# Designing a nanobody against epoxyqueuosine reductase

Target, epoxyqueuosine reductase from Chloroflexota (possibly a single domain): MKRAKRGGYLRNVAVALGNSGEPAAVRVLQGALESDPEPLVRGHSAWALGKLGTAESRRALDSALYKEKDPQVLAEIQSAFKIR

Starting nanobody, numbered sequentially along the chain: EVQLLESGGGLVQPGGSLRLSCAASGRTDSIKVMGWFRQAPGKGREFVATINYLVDSTYYGDSVKGRFTISRDNSKNTAYLQMNSLRAEDTAVYYCAAIVRITGPLIEAESYNYWGQGTQVTVSS

Here is the predicted structure of the unmutated complex.
């Protein structure tokens, strides 16, 4: 299975979680943002956290800035702070 | 272009307090993050504290958490490091640093684009 297909599939899951508004979605998205090996999945998780817009989701985004090294993911996190 | 100027360093007794200031000038509206690092004699540069201007959050190195507080005054383009309960181990040159484009981890010195010249803090009986 190609990496691009896994990335697209997991992006759709992150979008669904971001749209759900469920508190558990933040923990799932934070876990993916912090530890998923694929930058695409981490970036989509950041976008979803930005869409949720809660104080908890913003803390998760901020926490990730301190250790994230991938420039694309960092750009996604920075953009996510601007989503309300 | 951003220029940073530290002030407030000096000699203090153990248990004492100091407040460091970092005045930014130039294109200060481009600053996203301000941080403090320190370098003790014979050691590498150590992360101390950072403030993320995008969300007004703060983060501290384990060795200073609970004793140091980073803050800012946007009207003066100045970041502050309040250092309380100082110990001999806090003796170092303290550097202010700024990020205008986030391209790396905020706890890493390599992520910071602009640096001050440093101010000496000496904690001695």
């Amino acid at each position: 299975m190609k990496r691009a297909k896994r990335g697209g599939y997991l992006r759709n899951v992150a979008v669904a979680l971001g749209n759900s508004g469920e508190p558990a979605a933040v923990r799932v998205l934070q876990g993916a943002l912090e530890s998923d090996p694929e930058p695409l999945v981490r970036g989509h998780s950041a976008w979803a956290l930005g869409k949720l817009g809660t104080a908890e989701s913003r803390r998760a985004l901020d926490s990730a800035l301190y250790k994230e090294k991938d420039p694309q993911v960092l750009a996604e996190i920075q953009s996510a702070f601007k989503i309300r | 272009e951003v220029q940073l100027l530290e002030s407030g360093g000096g000699l203090v007794q153990p248990g004492g307090s100091l407040r460091l200031s970092c005045a930014a000038s130039g294109r200060t509206d481009s600053i996203k993050v301000m941080g403090w690092f320190r370098q003790a004699p014979g050691k590498g540069r150590e992360f101390v504290a950072t403030i993320n201007y995008l969300v007004d959050s703060t983060y501290y190195g384990d060795s200073v958490k609970g004793r140091f507080t980073i803050s800012r005054d946007n009207s003066k383009n100045t970041a502050y490091l309040q250092m309380n309960s100082l110990r001999a181990e806090d003796t170092a040159v303290y550097y202010c640093a700024a990020i205008v484009r986030i391209t790396g981890p905020l706890i890493e010195a390599e992520s910071y684009n602009y640096w001050g010249q440093g101010t000496q803090v000496t904690v001695s009986s």

All structures and outcomes here are computed predictions, plausible but untested by experiment.

## Around target Y66

What does Y59->L/L106->M do to the strength of the complex? It is predicted to weaken it greatly. In the starting binder, Y59 in CDR2 rests against target Y66, while L106 in CDR3 touches target L65 and Y66 and shares a backbone hydrogen bond with L65. Without the ring and the branched leucine, the variant cannot be placed reliably. The starting design remains the parent sequence.

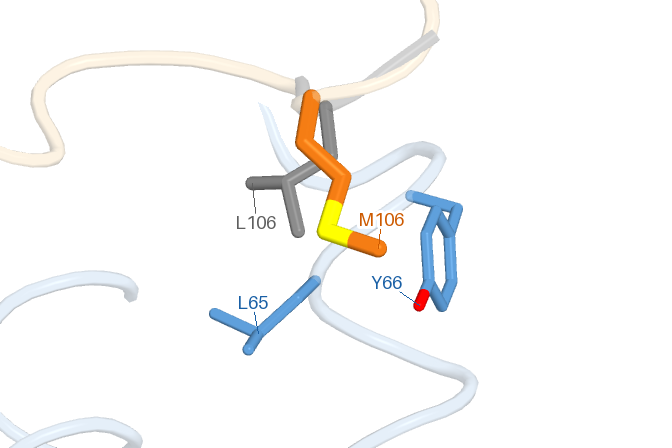
L106->M overlaid on the earlier pose near L65 and Y66, with the old side chain gray, the new one orange and target residues blue. In every panel, a dashed line is a polar contact in that particular model; the text follows the consensus of the predictions, so the two can differ.

Does the S57->I/I107->V variant show enhanced affinity over the parent sequence? Yes, predicted affinity is greatly enhanced. In CDR2, S57 trades its hydrogen bond to target D62 for isoleucine contacts with target R59 and D62, perhaps covering the carbon portions of these charged side chains. The smaller V107 still meets target Y66. Binder T50 gains a hydrogen bond to Y66, L54 reaches target F81, V55 shifts from target D62 to R58, and P105 leaves target K67. Both substitutions enter the parent sequence.

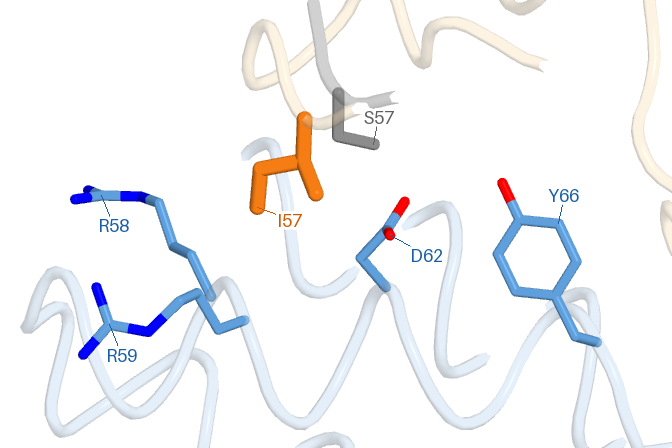
S57->I with target R58, R59, D62 and Y66.

Would you call L54->I/Y59->V a gain or a loss for binding? Seemingly a large loss, as modelled. Binder position 54 still touches target F81, position 59 still touches target Y66, and framework residue F47 now reaches Y66 too. The contacts do not explain the drop, though valine offers less surface than tyrosine.

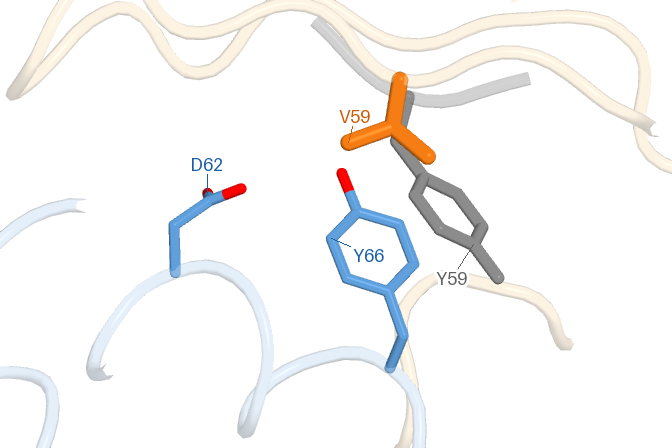
Y59->V with target D62 and Y66.

## CDR3 and its CDR2 partners

Does N52->R/P105->Q confer improved recognition of the target? No, predicted recognition worsens sharply. Binder N52 hydrogen-bonds to target D62, and P105 lies against target K69 in a loop. Arginine could in principle pair with aspartate, but it may be too long here, and losing proline may loosen CDR3. No dependable binding arrangement emerges.

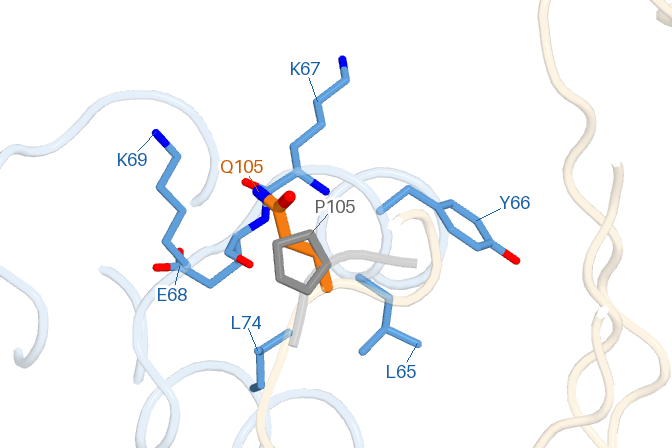
P105->Q with target residues L65 through K69 and L74.

Which bin suits G104->P/V107->I: stronger binder, weaker binder, or no change? Much weaker binder, by prediction. Binder G104 only grazes target L65, E68 and L74, V107 meets target Y66, and the variant's position is uncertain. The starting design accommodated I107, so suspicion leans toward proline restricting the loop's backbone, although this step does not isolate it.

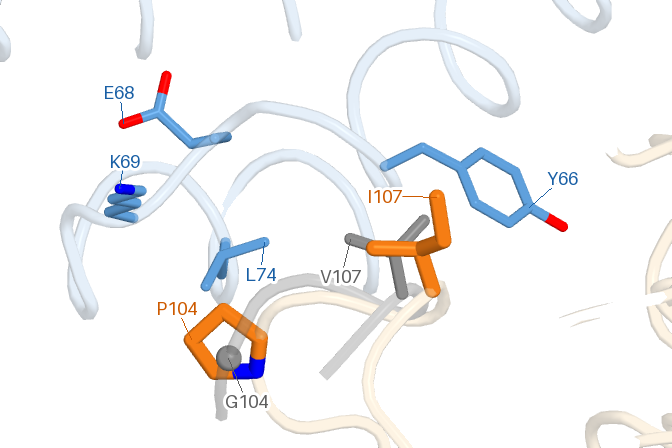
G104->P/V107->I with target Y66, E68, K69 and L74.

Does I102->T/T103->L disrupt the binder's association with the target? Yes, severe disruption is predicted. Binder I102 nestles against target L65 and Q78, with its backbone hydrogen-bonded to Q78, whereas T103 just brushes target L74. Threonine shrinks the nonpolar surface at 102, and leucine next door apparently cannot compensate. The variant has no trustworthy placement.

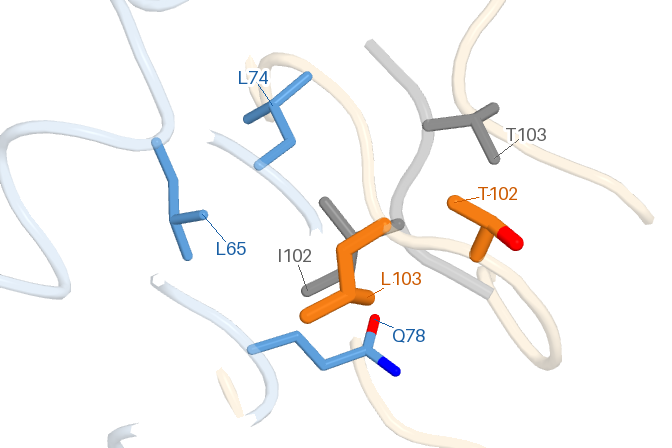
I102->T/T103->L overlaid on the earlier pose near target L65, L74 and Q78.

What does I102->T/P105->M do to the strength of the complex? It weakens the modelled complex greatly. This step changes the binder residues facing target L65, Q78 and K69, and leaves the fit unresolved. A second poor result with threonine suggests that 102 needs nonpolar bulk, but swapping rigid proline for flexible methionine could also be responsible.

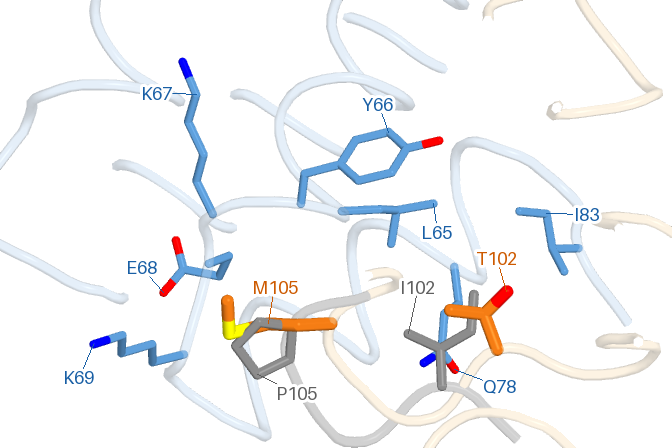
I102->T/P105->M with target residues L65 through K69, Q78 and I83.

Does T50->V/T103->P enhance affinity over the parent sequence? No, expected affinity is much diminished. Binder T50 both touches and hydrogen-bonds to target Y66, and valine copies its shape without the hydroxyl. T103 has little contact beyond skimming target L74, but proline could bend CDR3 differently. Either might explain why no convincing complex appears.

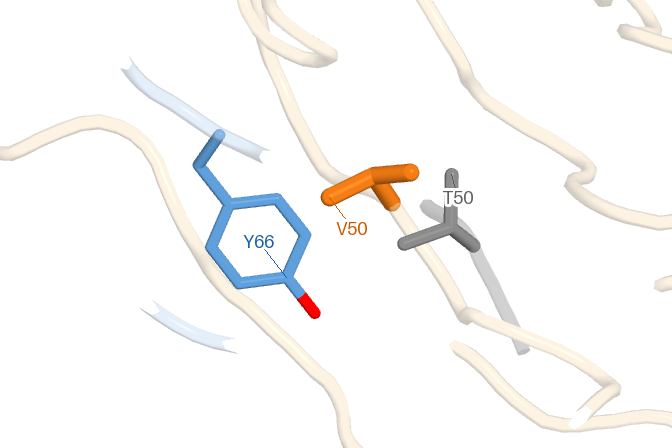
T50->V with target Y66.

## The surface spanning target D62, Y66 and F81

Is N52->R/L54->G a gain or a loss for binding, in your view? A heavy loss, the prediction suggests. Arginine again replaces the compact amide that bonds to target D62, while glycine removes the binder side chain that covers target F81. With both CDR2 supports altered, the binder's orientation is uncertain.

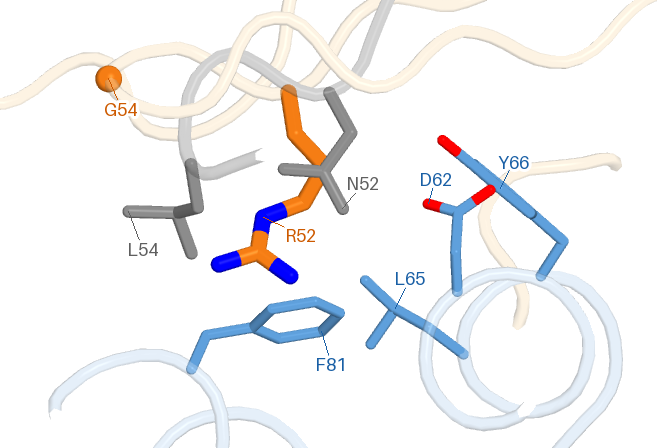
N52->R/L54->G with target D62, L65, Y66 and F81.

Does T50->K/L106->K improve recognition of the target? No, computed recognition is far worse. Binder T50 bonds to target Y66, and L106 sits against target L65 and Y66. Two long, charged lysines probably suit this uncharged patch poorly, since burying them costs their interactions with water. No reliable fit is found.

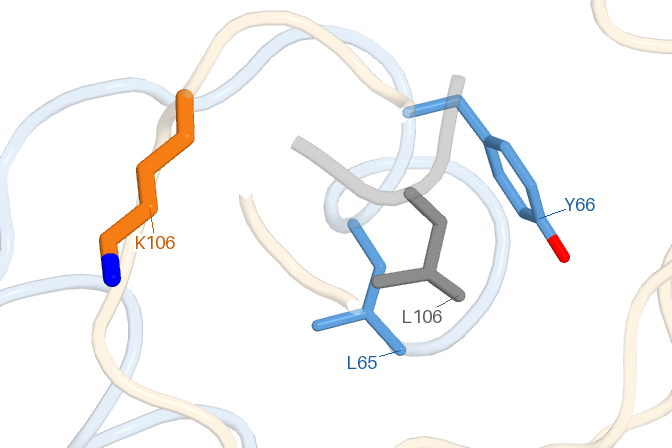
L106->K overlaid on the earlier pose near target L65 and Y66.

Where does V55->F/V107->I belong: stronger binder, weaker binder, or no change? It is predicted to be a much weaker binder. F55 keeps valine's contacts with target R58 and F81. I107 still touches target Y66 and adds a backbone hydrogen bond to it, and binder P105 regains target K67. These added contacts do not account for the decline; the bulky ring may crowd position 55, or restoring isoleucine may undo an earlier benefit.

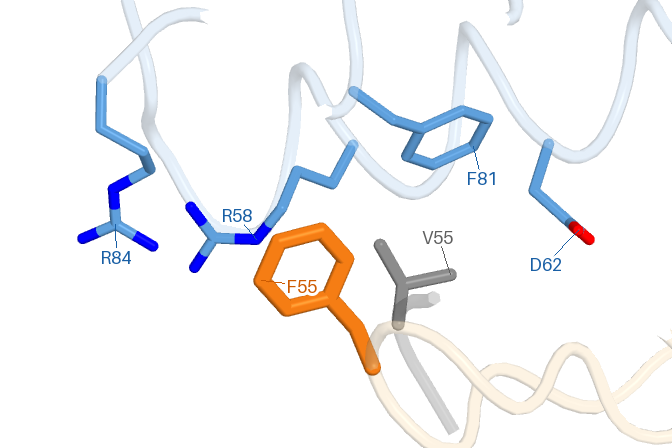
V55->F with target R58, D62, F81 and R84.

Does Y59->A/P105->F disrupt association with the target? Yes, predicted association suffers badly. Alanine strips away the binder ring that meets target Y66, and phenylalanine puts a large group where compact proline meets target K69. The variant cannot be positioned with confidence, plausibly because one site is underfilled or the other overfilled.

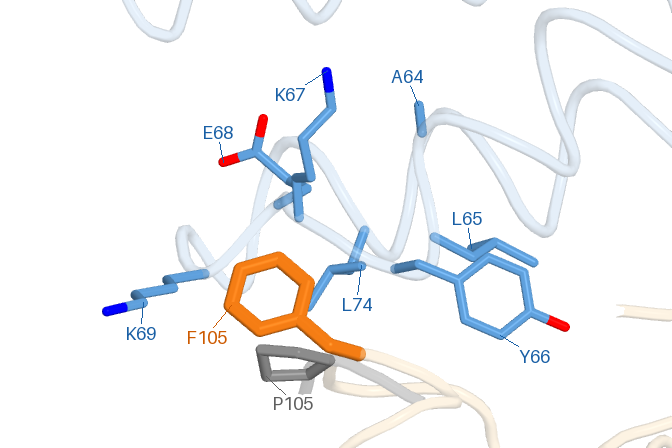
P105->F overlaid on the earlier pose near target residues A64 through K69 and L74.

What does N52->S/L106->M do to the strength of the complex? It is expected to weaken it substantially. Serine can form hydrogen bonds, but may be too short to reach target D62 as binder N52 does. Methionine is nonpolar, but may not match leucine's shape against target L65 and Y66. No clear binding mode results.

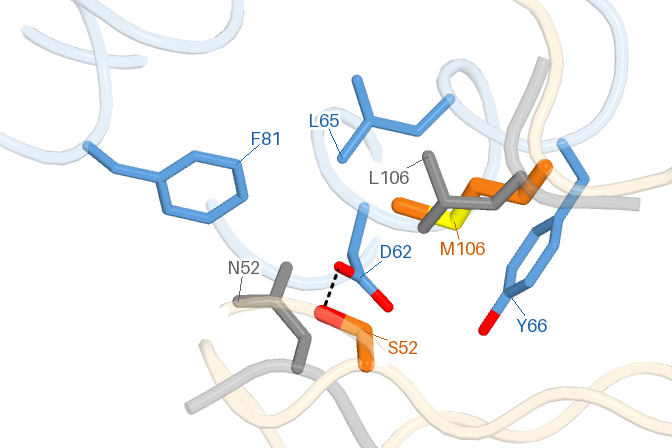
N52->S/L106->M with target D62, L65, Y66 and F81.

## Across all three binder loops

Does the K32->D/G104->S variant show enhanced affinity over the parent sequence? Yes, its predicted affinity is enhanced. K32 in CDR1 has no consistent target contact, whereas D32 hydrogen-bonds to target Q78 and forms a salt bridge with target K82. S104 only skims target L74, without glycine's faint contacts to L65 and E68.

Elsewhere, binder L54 reaches target K82, the V100 backbone bonds to target Q78, and P105 meets target Y66, while T50 loses its packing against that ring. Charge complementarity is an appealing explanation, though serine's share is unknown. Both substitutions join the parent sequence.

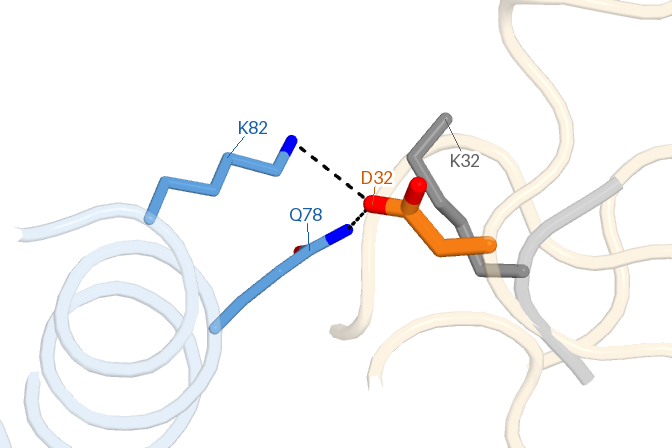
K32->D with target Q78 and K82.

Would you judge Y59->W/L106->P a gain or a loss for binding? Seemingly a major loss in the prediction. Tryptophan enlarges the binder ring facing target Y66. Proline replaces leucine's side chain against target L65 and Y66 and lacks a backbone NH, which may jeopardize the hydrogen bond with L65. The arrangement of the complex becomes doubtful.

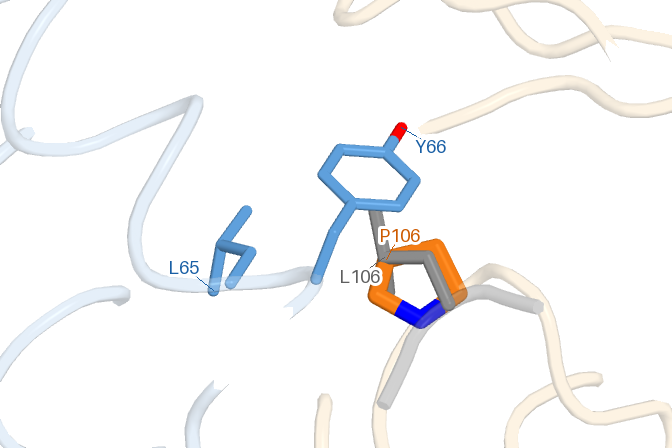
L106->P with target L65 and Y66.

Does V33->I/V55->A confer improved recognition of the target? Yes, predicted recognition improves. Binder position 33 makes no lasting target contact with either side chain, and A55 keeps target F81 while giving up R58. Contacts alone do not explain the gain. A small residue may let CDR2 settle more comfortably, consistent with the poor F55 variant, or I33 may support the loops internally. Both substitutions pass into the parent sequence.

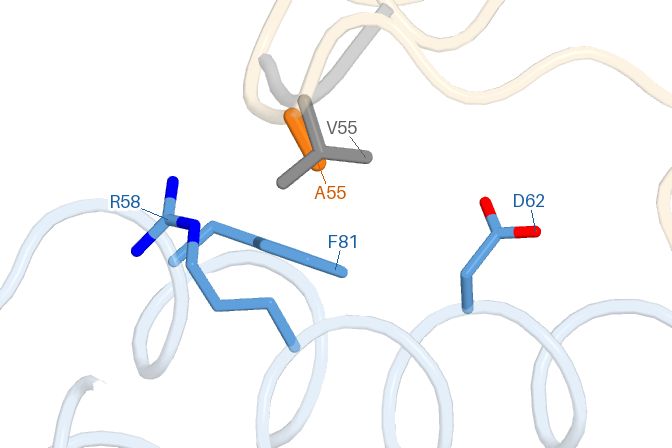
V55->A with target R58, D62 and F81.

Is P105->A/L106->F a stronger binder, a weaker binder, or unchanged? A far weaker binder, as computed. Binder P105 now lies against target Y66 and K69, beside L106 on target L65 and Y66. Alanine relaxes the backbone and phenylalanine adds bulk, either of which could spoil this fit. The variant has no credible placement.

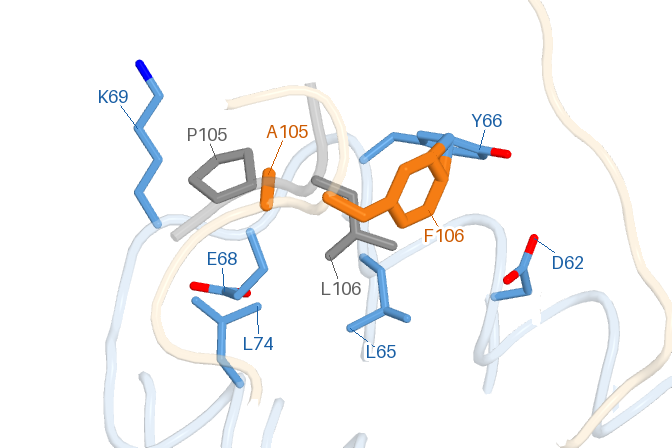
P105->A/L106->F with target D62, L65, Y66, E68, K69 and L74.

Does N52->S/V107->S disrupt the binder's association with the target? Yes, it is predicted to disrupt it strongly. One serine shortens the binder's hydrogen-bonding partner for target D62, and the other makes a nonpolar contact with target Y66 small and polar. Both may loosen the interface, whose geometry is no longer well defined.

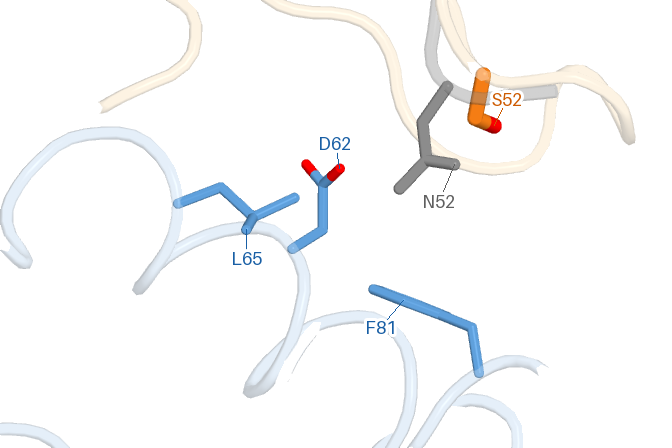
N52->S overlaid on the earlier pose near target D62, L65 and F81.

## What the target wants

The best design carries K32->D/V33->I/V55->A/S57->I/G104->S/I107->V. It has a confidently modelled interface and is predicted to bind far better than the starting nanobody.

Its sequence is: EVQLLESGGGLVQPGGSLRLSCAASGRTDSIDIMGWFRQAPGKGREFVATINYLADITYYGDSVKGRFTISRDNSKNTAYLQMNSLRAEDTAVYYCAAIVRITSPLVEAESYNYWGQGTQVTVSS

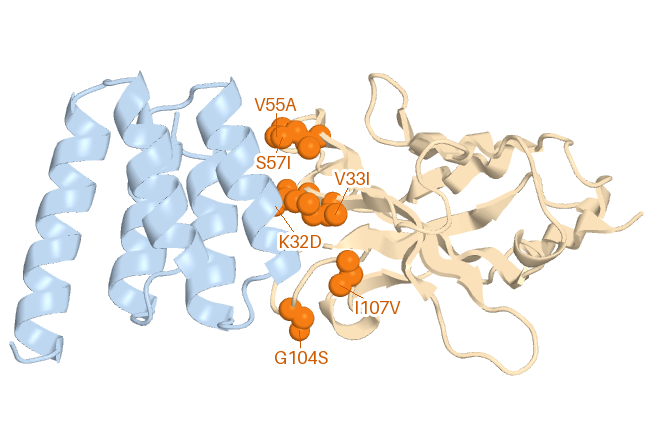
The final complex, with the target pale blue, the binder pale orange and side chains that differ from the start as orange spheres.

The predictions favor close coverage of target L65 and Y66. Binder Y59 supplies an aromatic ring, P105 a rigid turn, L106 and V107 branched nonpolar side chains, and T50 a hydroxyl for Y66. Nonpolar I102 covers target L65, L74 and Q78. Backbone hydrogen bonds tie L106 to target L65, V100 and I102 to target Q78, and L54 to target R58.

Around this center, they favor an amide at binder 52 for target D62, isoleucine at 57 against target R59 and D62, leucine at 54 and a small residue at 55 beside target F81, and an acid at 32 facing target Q78 and K82.

They disfavor lysines near target Y66, a large ring at binder 55, polar replacements at 102 or 107, and new prolines in CDR3. Every variant altering binder T50, N52, L54, Y59, I102, T103, P105 or L106 is predicted to bind much worse. Because all substitutions come in pairs, these preferences remain inferences about each position.